# Mutating an antibody Fv against a bacterial peptidase C39-like domain-containing protein

Target: MKKVHQTLFGRPDGPTAEIGNCYPACVASLLGLDLAKVPHFHQLHDDAEGALDEILAFLHGQGYSCLRYEWAPWVNRYLPGALAIFGGKSPRGDWLHAVVGQVTADGWRLVHDPHPSGAGILGEPVDVELLFPLMRAEAA

Starting Fv: VH: EVQLQESGPGLVKPSETLSLTCTVSGDSVTRRSWNWIRQPPGRALEWMGYIKPSGSTHYSLSLRSRITISRDTSKNQYSLRLSSVTAADTAMYYCALDVNGDYAFSYWGQGTTVTVSS VL: DIVLTQSPSSLSASVGDRVTITCRASESLYLFSQNWLHWFQQKPGKAPKLLIYLASSLQSGVPSRFSGSGSGTDFTLTISSLQPEDFATYYCQQSYSRARTFGQGTKLEIK

The predicted pose of the binder on its target:
Amino acid sequence: MKKVHQTLFGRPDGPTAEIGNCYPACVASLLGLDLAKVPHFHQLHDDAEGALDEILAFLHGQGYSCLRYEWAPWVNRYLPGALAIFGGKSPRGDWLHAVVGQVTADGWRLVHDPHPSGAGILGEPVDVELLFPLMRAEAA
Amino acid sequence: EVQLQESGPGLVKPSETLSLTCTVSGDSVTRRSWNWIRQPPGRALEWMGYIKPSGSTHYSLSLRSRITISRDTSKNQYSLRLSSVTAADTAMYYCALDVNGDYAFSYWGQGTTVTVSS
Amino acid sequence: DIVLTQSPSSLSASVGDRVTITCRASESLYLFSQNWLHWFQQKPGKAPKLLIYLASSLQSGVPSRFSGSGSGTDFTLTISSLQPEDFATYYCQQSYSRARTFGQGTKLEIK
């Protein structure tokens, strides 16, 4: 894993506001990529499904895919010790923030906050996203 | 501050093409996704489609065969064309903009009424 | 397309009342740790005004008596103490899919 920091800290209001890139920084961190090589998925699209399509297209091109789950006790059973992207309330305002964390026996722990403050997220995560290598059958 | 202003004919004959223009000030028509939304009298709002910074368009399924959205960068405008109109296309037409990562329409024009009548 | 069904279609209330309006989506609007559902107010002859974005976030300049809640498919707009200027039609709108859709509206009238 490479600790990649976000470079955009946008506010969510106003016509010229830039969207923060904490999620692309988490992807870059887990995959060991330079941030410049990871698209700013939410800024490139105009709806949530379009942003997801861009994320999946990028990950598939890297040989990976992702699964996203609501944070719940069962995650520990299936993903013991896994590094993942954890979404939760931002300590800086009324919006969500993405960080790299590890699933533990008692819940989770912060591993890397792409925001320079290192403050993480407030309270429990709302969801968790696993990036995993995509195994494909070879065409005959 | 972004401002949007609709213009075009208020009356269109059935089977003809409805054509409207939205004049944008305070931002470039090439930097954002620009939407058309309509509201028939006494009815709910209906999203019609948008044009992206790339020039790509996406349209509602019900209008896809009849609608074109385009832009003119030299005038900082974008336009709506709706072909083969009927009385059902009588509505207030709005241009609108979503600017942040929530994709909610934060900026609207004042609207322009289009009546389809012989 | 994602269908948004608002309830009630119309409502009569008095100044000072607490009002709730619901919006139900035909499929979940939850993605990226957010609910892609927004609330608008529209007065006759005027363009809609954004009140609440991402289910619960208050738009700048909107009075704090407006609040939003809910997740997944079920969402609520609450006005804690009605003021005379709040009598209007309210719409929910989703930005989860490319085909944006609105609810059918809830008309809030003075009793």

The site centred on the target's acidic loop residues Asp46 and Asp47 and the helix that followed, from Ala48 to Ile55. VL lay along the helix, while VH met the acidic loop and another loop around Pro15.

Binder residues are marked VH or VL and numbered sequentially along each chain, not by an antibody scheme. Structures and outcomes alike were computed, not measured, with each verdict coming from a comparison of scores for predicted interfaces. Each variant was made from and judged against the best design so far, called the template.

## VL CDR3 and the VH loops

VL p.Tyr96Arg replaced a tyrosine that lay against target Glu49 and made main-chain hydrogen bonds with Ala48 and Glu49. The variant was far inferior by the score. It could not be placed reliably on the target, so any explanation is tentative. A positive charge beside glutamate looks attractive, but the ring may have been needed to support the backbone pairing.

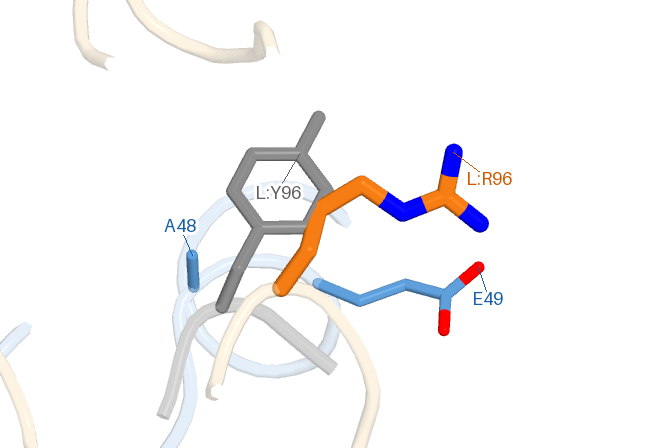
VL p.Tyr96Arg, with the old side chain in gray, the new one in orange, and target Ala48 and Glu49 in blue. Throughout, dashed lines are the polar contacts of just the one model drawn; only those that persist from model to model count as bonds in the text.

VH p.Arg32Val removed an arginine that hydrogen-bonded to the backbone of target Pro15. The score was essentially unchanged, and the template stayed. Valine had no consistent partner, suggesting that the bond contributed little in this pose.

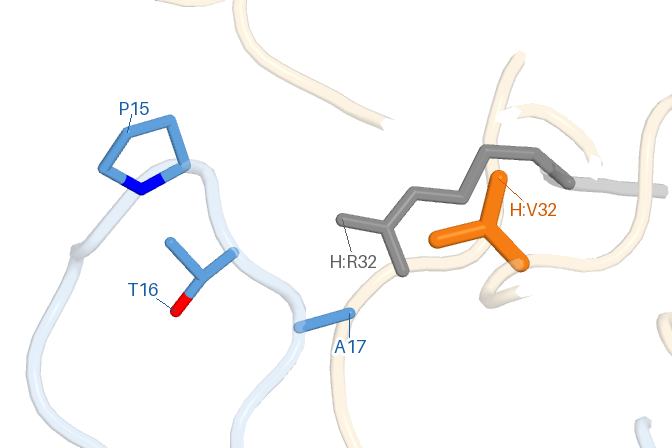
VH p.Arg32Val beside target Pro15, Thr16 and Ala17.

VL p.Tyr96Asn put a small amide in place of the ring resting on target Glu49. By the score it was inferior, and its pose was uncertain. Asparagine, like arginine, retains the main-chain groups, so both losses pointed to a role for the tyrosine side chain.

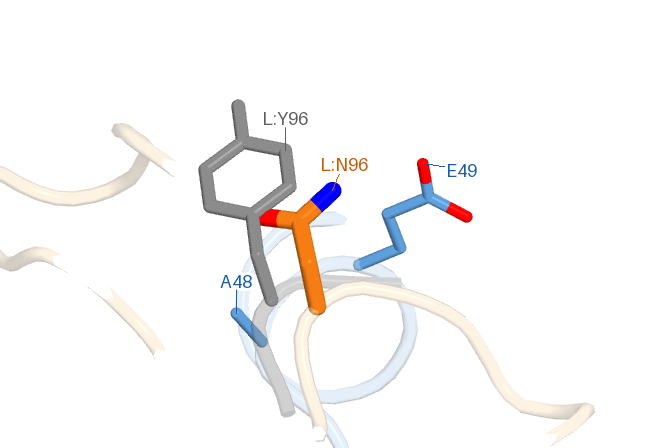
VL p.Tyr96Asn with target Ala48 and Glu49.

VL p.Ser97Asp changed a serine that only grazed target Asp47 and Glu49. This variant scored as inferior to the template. No dependable pose emerged, but repulsion between the added carboxylate and those acids was a plausible cause.

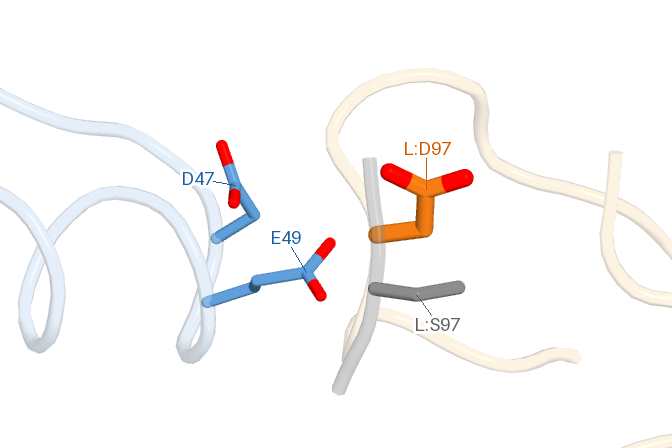
VL p.Ser97Asp near target Asp47 and Glu49.

VH p.Tyr103Trp enlarged a ring that leaned on target His45, Asp46 and Asp47 and hydrogen-bonded to the backbones of His42 and His45. It came out about level and was not kept. Tryptophan retained the His45 bond, lost the one to His42, and added packing against His42 and Ala48, changes that may have cancelled out.

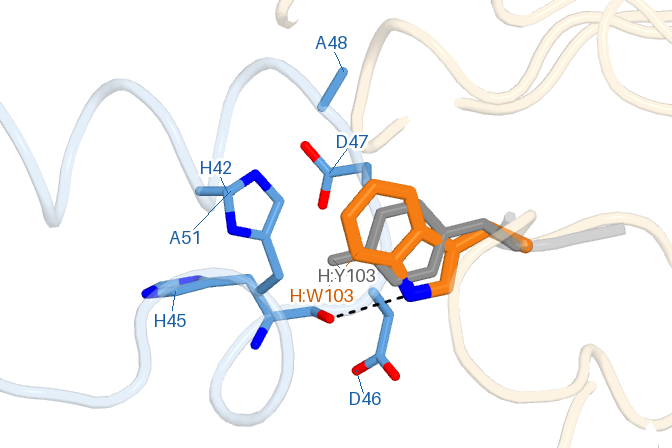
VH p.Tyr103Trp among target His42, His45, Asp46, Asp47, Ala48 and Ala51.

## VL CDR1 and CDR2

VL p.Leu31Ala trimmed a leucine that covered Ala48 and Leu52 on the target helix. The result was inferior by the score, with no trustworthy placement. A methyl group was probably too short to cover that nonpolar surface.

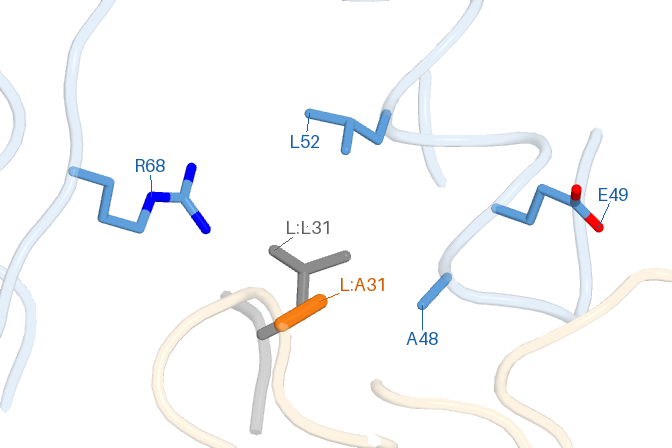
VL p.Leu31Ala facing target Ala48, Glu49, Leu52 and Arg68.

VL p.Ser57Asn altered a serine with no lasting target contact. The score hardly moved, so serine stayed. Asparagine just brushed target Asp94, and VL Arg100 gained packing against target Asp46. The position seemed too peripheral to matter much.

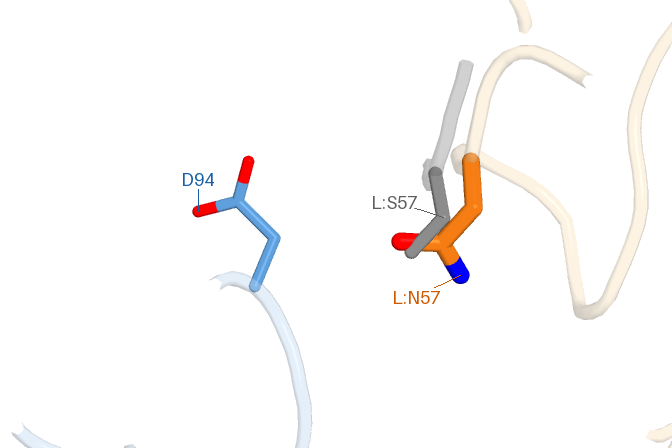
VL p.Ser57Asn near target Asp94.

VL p.Phe32Tyr added a hydroxyl to a ring nestled among target His42, Ala48, Ala51, Leu52, Ile55 and Arg68. That single group left the variant far inferior by the score. The complex could not be modelled with confidence, but the largely nonpolar pocket may have lacked room for a hydroxyl, or a partner to repay its loss of water.

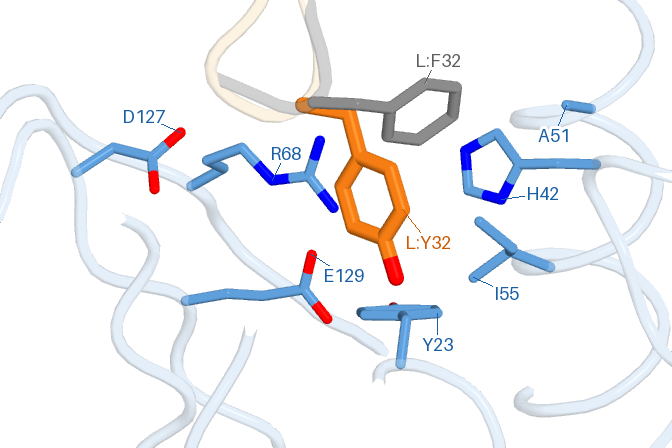
VL p.Phe32Tyr laid onto the template's pose, with target Tyr23, His42, Ala51, Ile55, Arg68, Asp127 and Glu129.

## The acidic loop and its flanks

VL p.Ser95Asn changed a residue whose main chain hydrogen-bonded to that of target Ala48. The variant was far superior by the score and became the template. Asparagine kept that bond and added one to the backbone of target Asp46.

The pose also shifted. VH Lys52 gained a hydrogen bond to target His45 and a salt bridge with Asp47, VH Pro53 settled against target Leu44, and VH Ser33 lost its bond to target Asp46. The longer amide probably reached a backbone group that serine could not, although the benefit may also have come from the wider rearrangement.

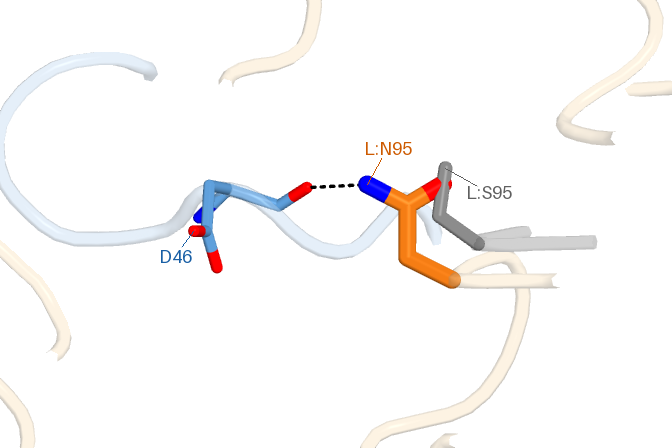
VL p.Ser95Asn with target Asp46.

VH p.Tyr103Val replaced a tyrosine that, in the new template, lay against target Gly10, Ile19 and Trp95 and bonded to the Gly20 backbone. It proved inferior by the score. Valine made no persistent contact, and VH Lys52 lost its links to target His45 and Asp47, though VL gained some acidic-loop contacts. Given the earlier tolerance of tryptophan, the position appeared to need the reach of a large side chain.

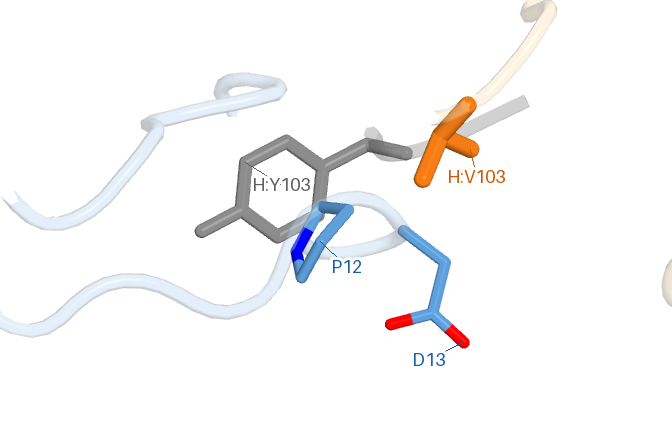
VH p.Tyr103Val near target Pro12 and Asp13, with the template binder laid onto the variant's pose.

VL p.Leu31Trp swapped the leucine on target Ala48 and Leu52 for an indole. The score marked it as inferior. Tryptophan kept those partners and added Ala51 and Ile55, but VL Phe32 traded target Ala48 for Tyr23, and VH lost contacts with target Leu44 and His45. The extra bulk likely disturbed the surrounding fit, with leucine a better size than either alanine or tryptophan.

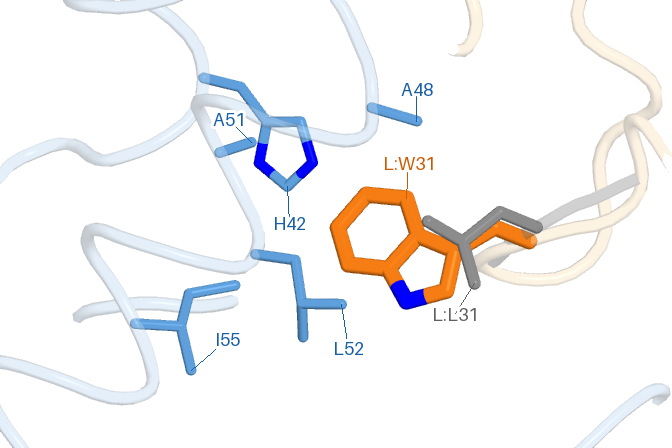
VL p.Leu31Trp with target His42, Ala48, Ala51, Leu52 and Ile55.

VL p.Arg100Tyr exchanged an arginine that formed a salt bridge with target Asp46. This variant was inferior by the score. Tyrosine rested on target Asp47 instead, and the pose moved: VH Tyr50 and Lys52 lost their respective bonds to target Asp47 and His45 while other contacts formed. A neutral ring apparently could not replace the charge pair.

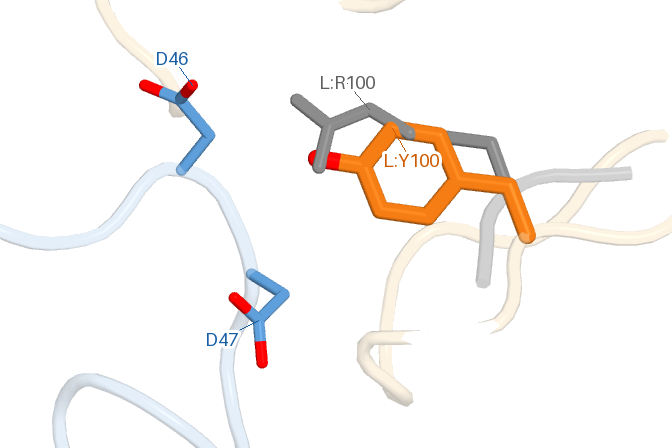
VL p.Arg100Tyr beside target Asp46 and Asp47.

## VH CDR1 and CDR3

VH p.Arg32His shortened an arginine that now bonded to the backbone of target Ala17 and lay along Ala17 and Ile19. By the score, the variant was inferior. Histidine kept only the Ala17 packing. The salt bridge from VH Lys52 to target Asp47 disappeared, as did a bond from VL Tyr53 to the target Asp94 backbone. Valine had been tolerated before the pose changed, so arginine's value probably depended on the pose.

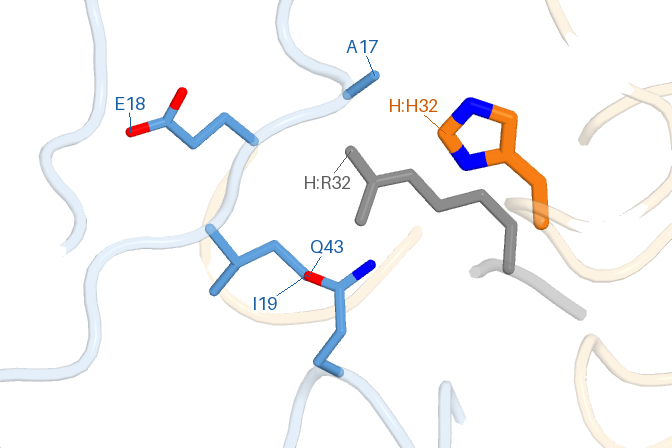
VH p.Arg32His with target Ala17, Glu18, Ile19 and Gln43.

VH p.Asp98Phe put a neutral ring where a carboxylate had sat close to target Asp46. Superior by the score, it was carried forward as the template. Phenylalanine made only glancing contact with Asp46. Nearby, VH Val99 gained packing against target Ala17 and Ile19, and VH Asp102 against target Trp95, while VH Tyr103 left target Ile19. Relief of charge repulsion and a resettled CDR3 seemed likelier causes than direct contact by the ring.

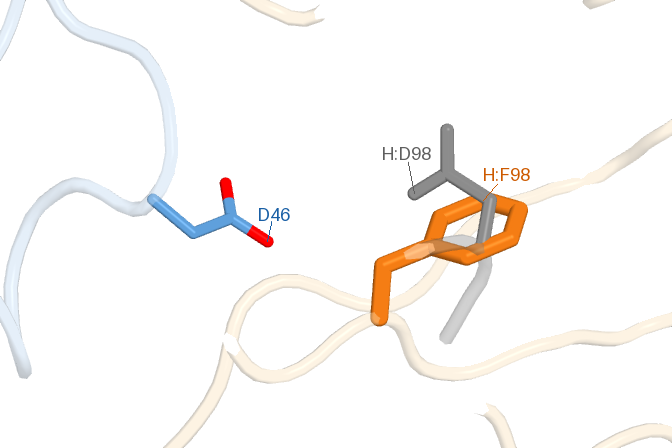
VH p.Asp98Phe near target Asp46.

VH p.Tyr107Trp enlarged a ring that skimmed target Pro15, Thr16 and Ala17. It was comparable by the score and was not adopted. Tryptophan sat more closely against Ala17, but that edge contact seemed to add little.

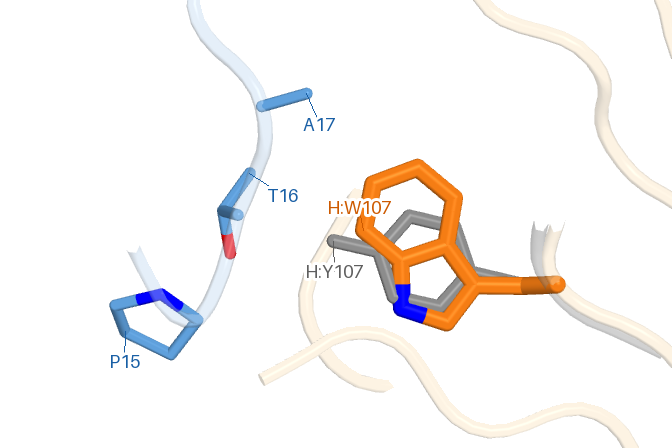
VH p.Tyr107Trp beside target Pro15, Thr16 and Ala17.

## The whole interface

The best design carried VL p.Ser95Asn / VH p.Asp98Phe. It was far superior to the starting Fv by the score, and its interface was predicted with confidence.

Final Fv: VH: EVQLQESGPGLVKPSETLSLTCTVSGDSVTRRSWNWIRQPPGRALEWMGYIKPSGSTHYSLSLRSRITISRDTSKNQYSLRLSSVTAADTAMYYCALFVNGDYAFSYWGQGTTVTVSS VL: DIVLTQSPSSLSASVGDRVTITCRASESLYLFSQNWLHWFQQKPGKAPKLLIYLASSLQSGVPSRFSGSGSGTDFTLTISSLQPEDFATYYCQQNYSRARTFGQGTKLEIK

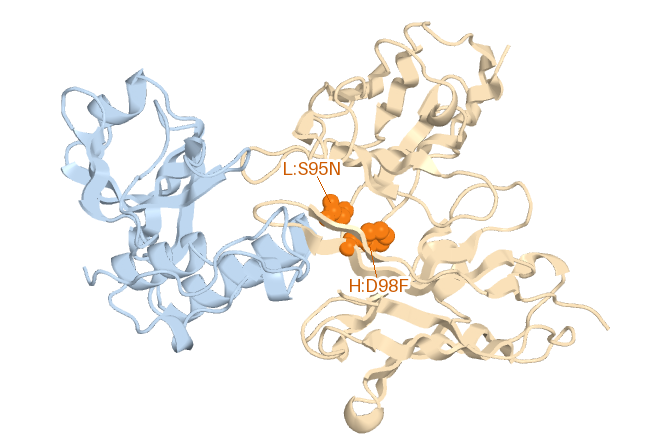
The final complex, with the target in pale blue, the Fv in pale orange and the mutated side chains as orange spheres.

Along the target helix, the predictions favored closely fitted nonpolar side chains: leucine at VL 31 and phenylalanine at VL 32, with tyrosine at VL 96 over target Glu49. At the acidic loop they favored a backbone-binding amide at VL 95 and a positive charge at VL 100. VH Lys52 and VL Arg98 supplied further modelled salt bridges, though neither was mutated. Toward the target loop from Gly10 to Gly20, they preferred a large aromatic at VH 103 and, in the later pose, arginine at VH 32.

The predictions argued against acids at VL 97 or VH 98, near the target's own carboxylates, and against a hydroxyl on the VL 32 ring or a much smaller or larger residue at VL 31. Extra bulk alone earned nothing in any of the tryptophan variants.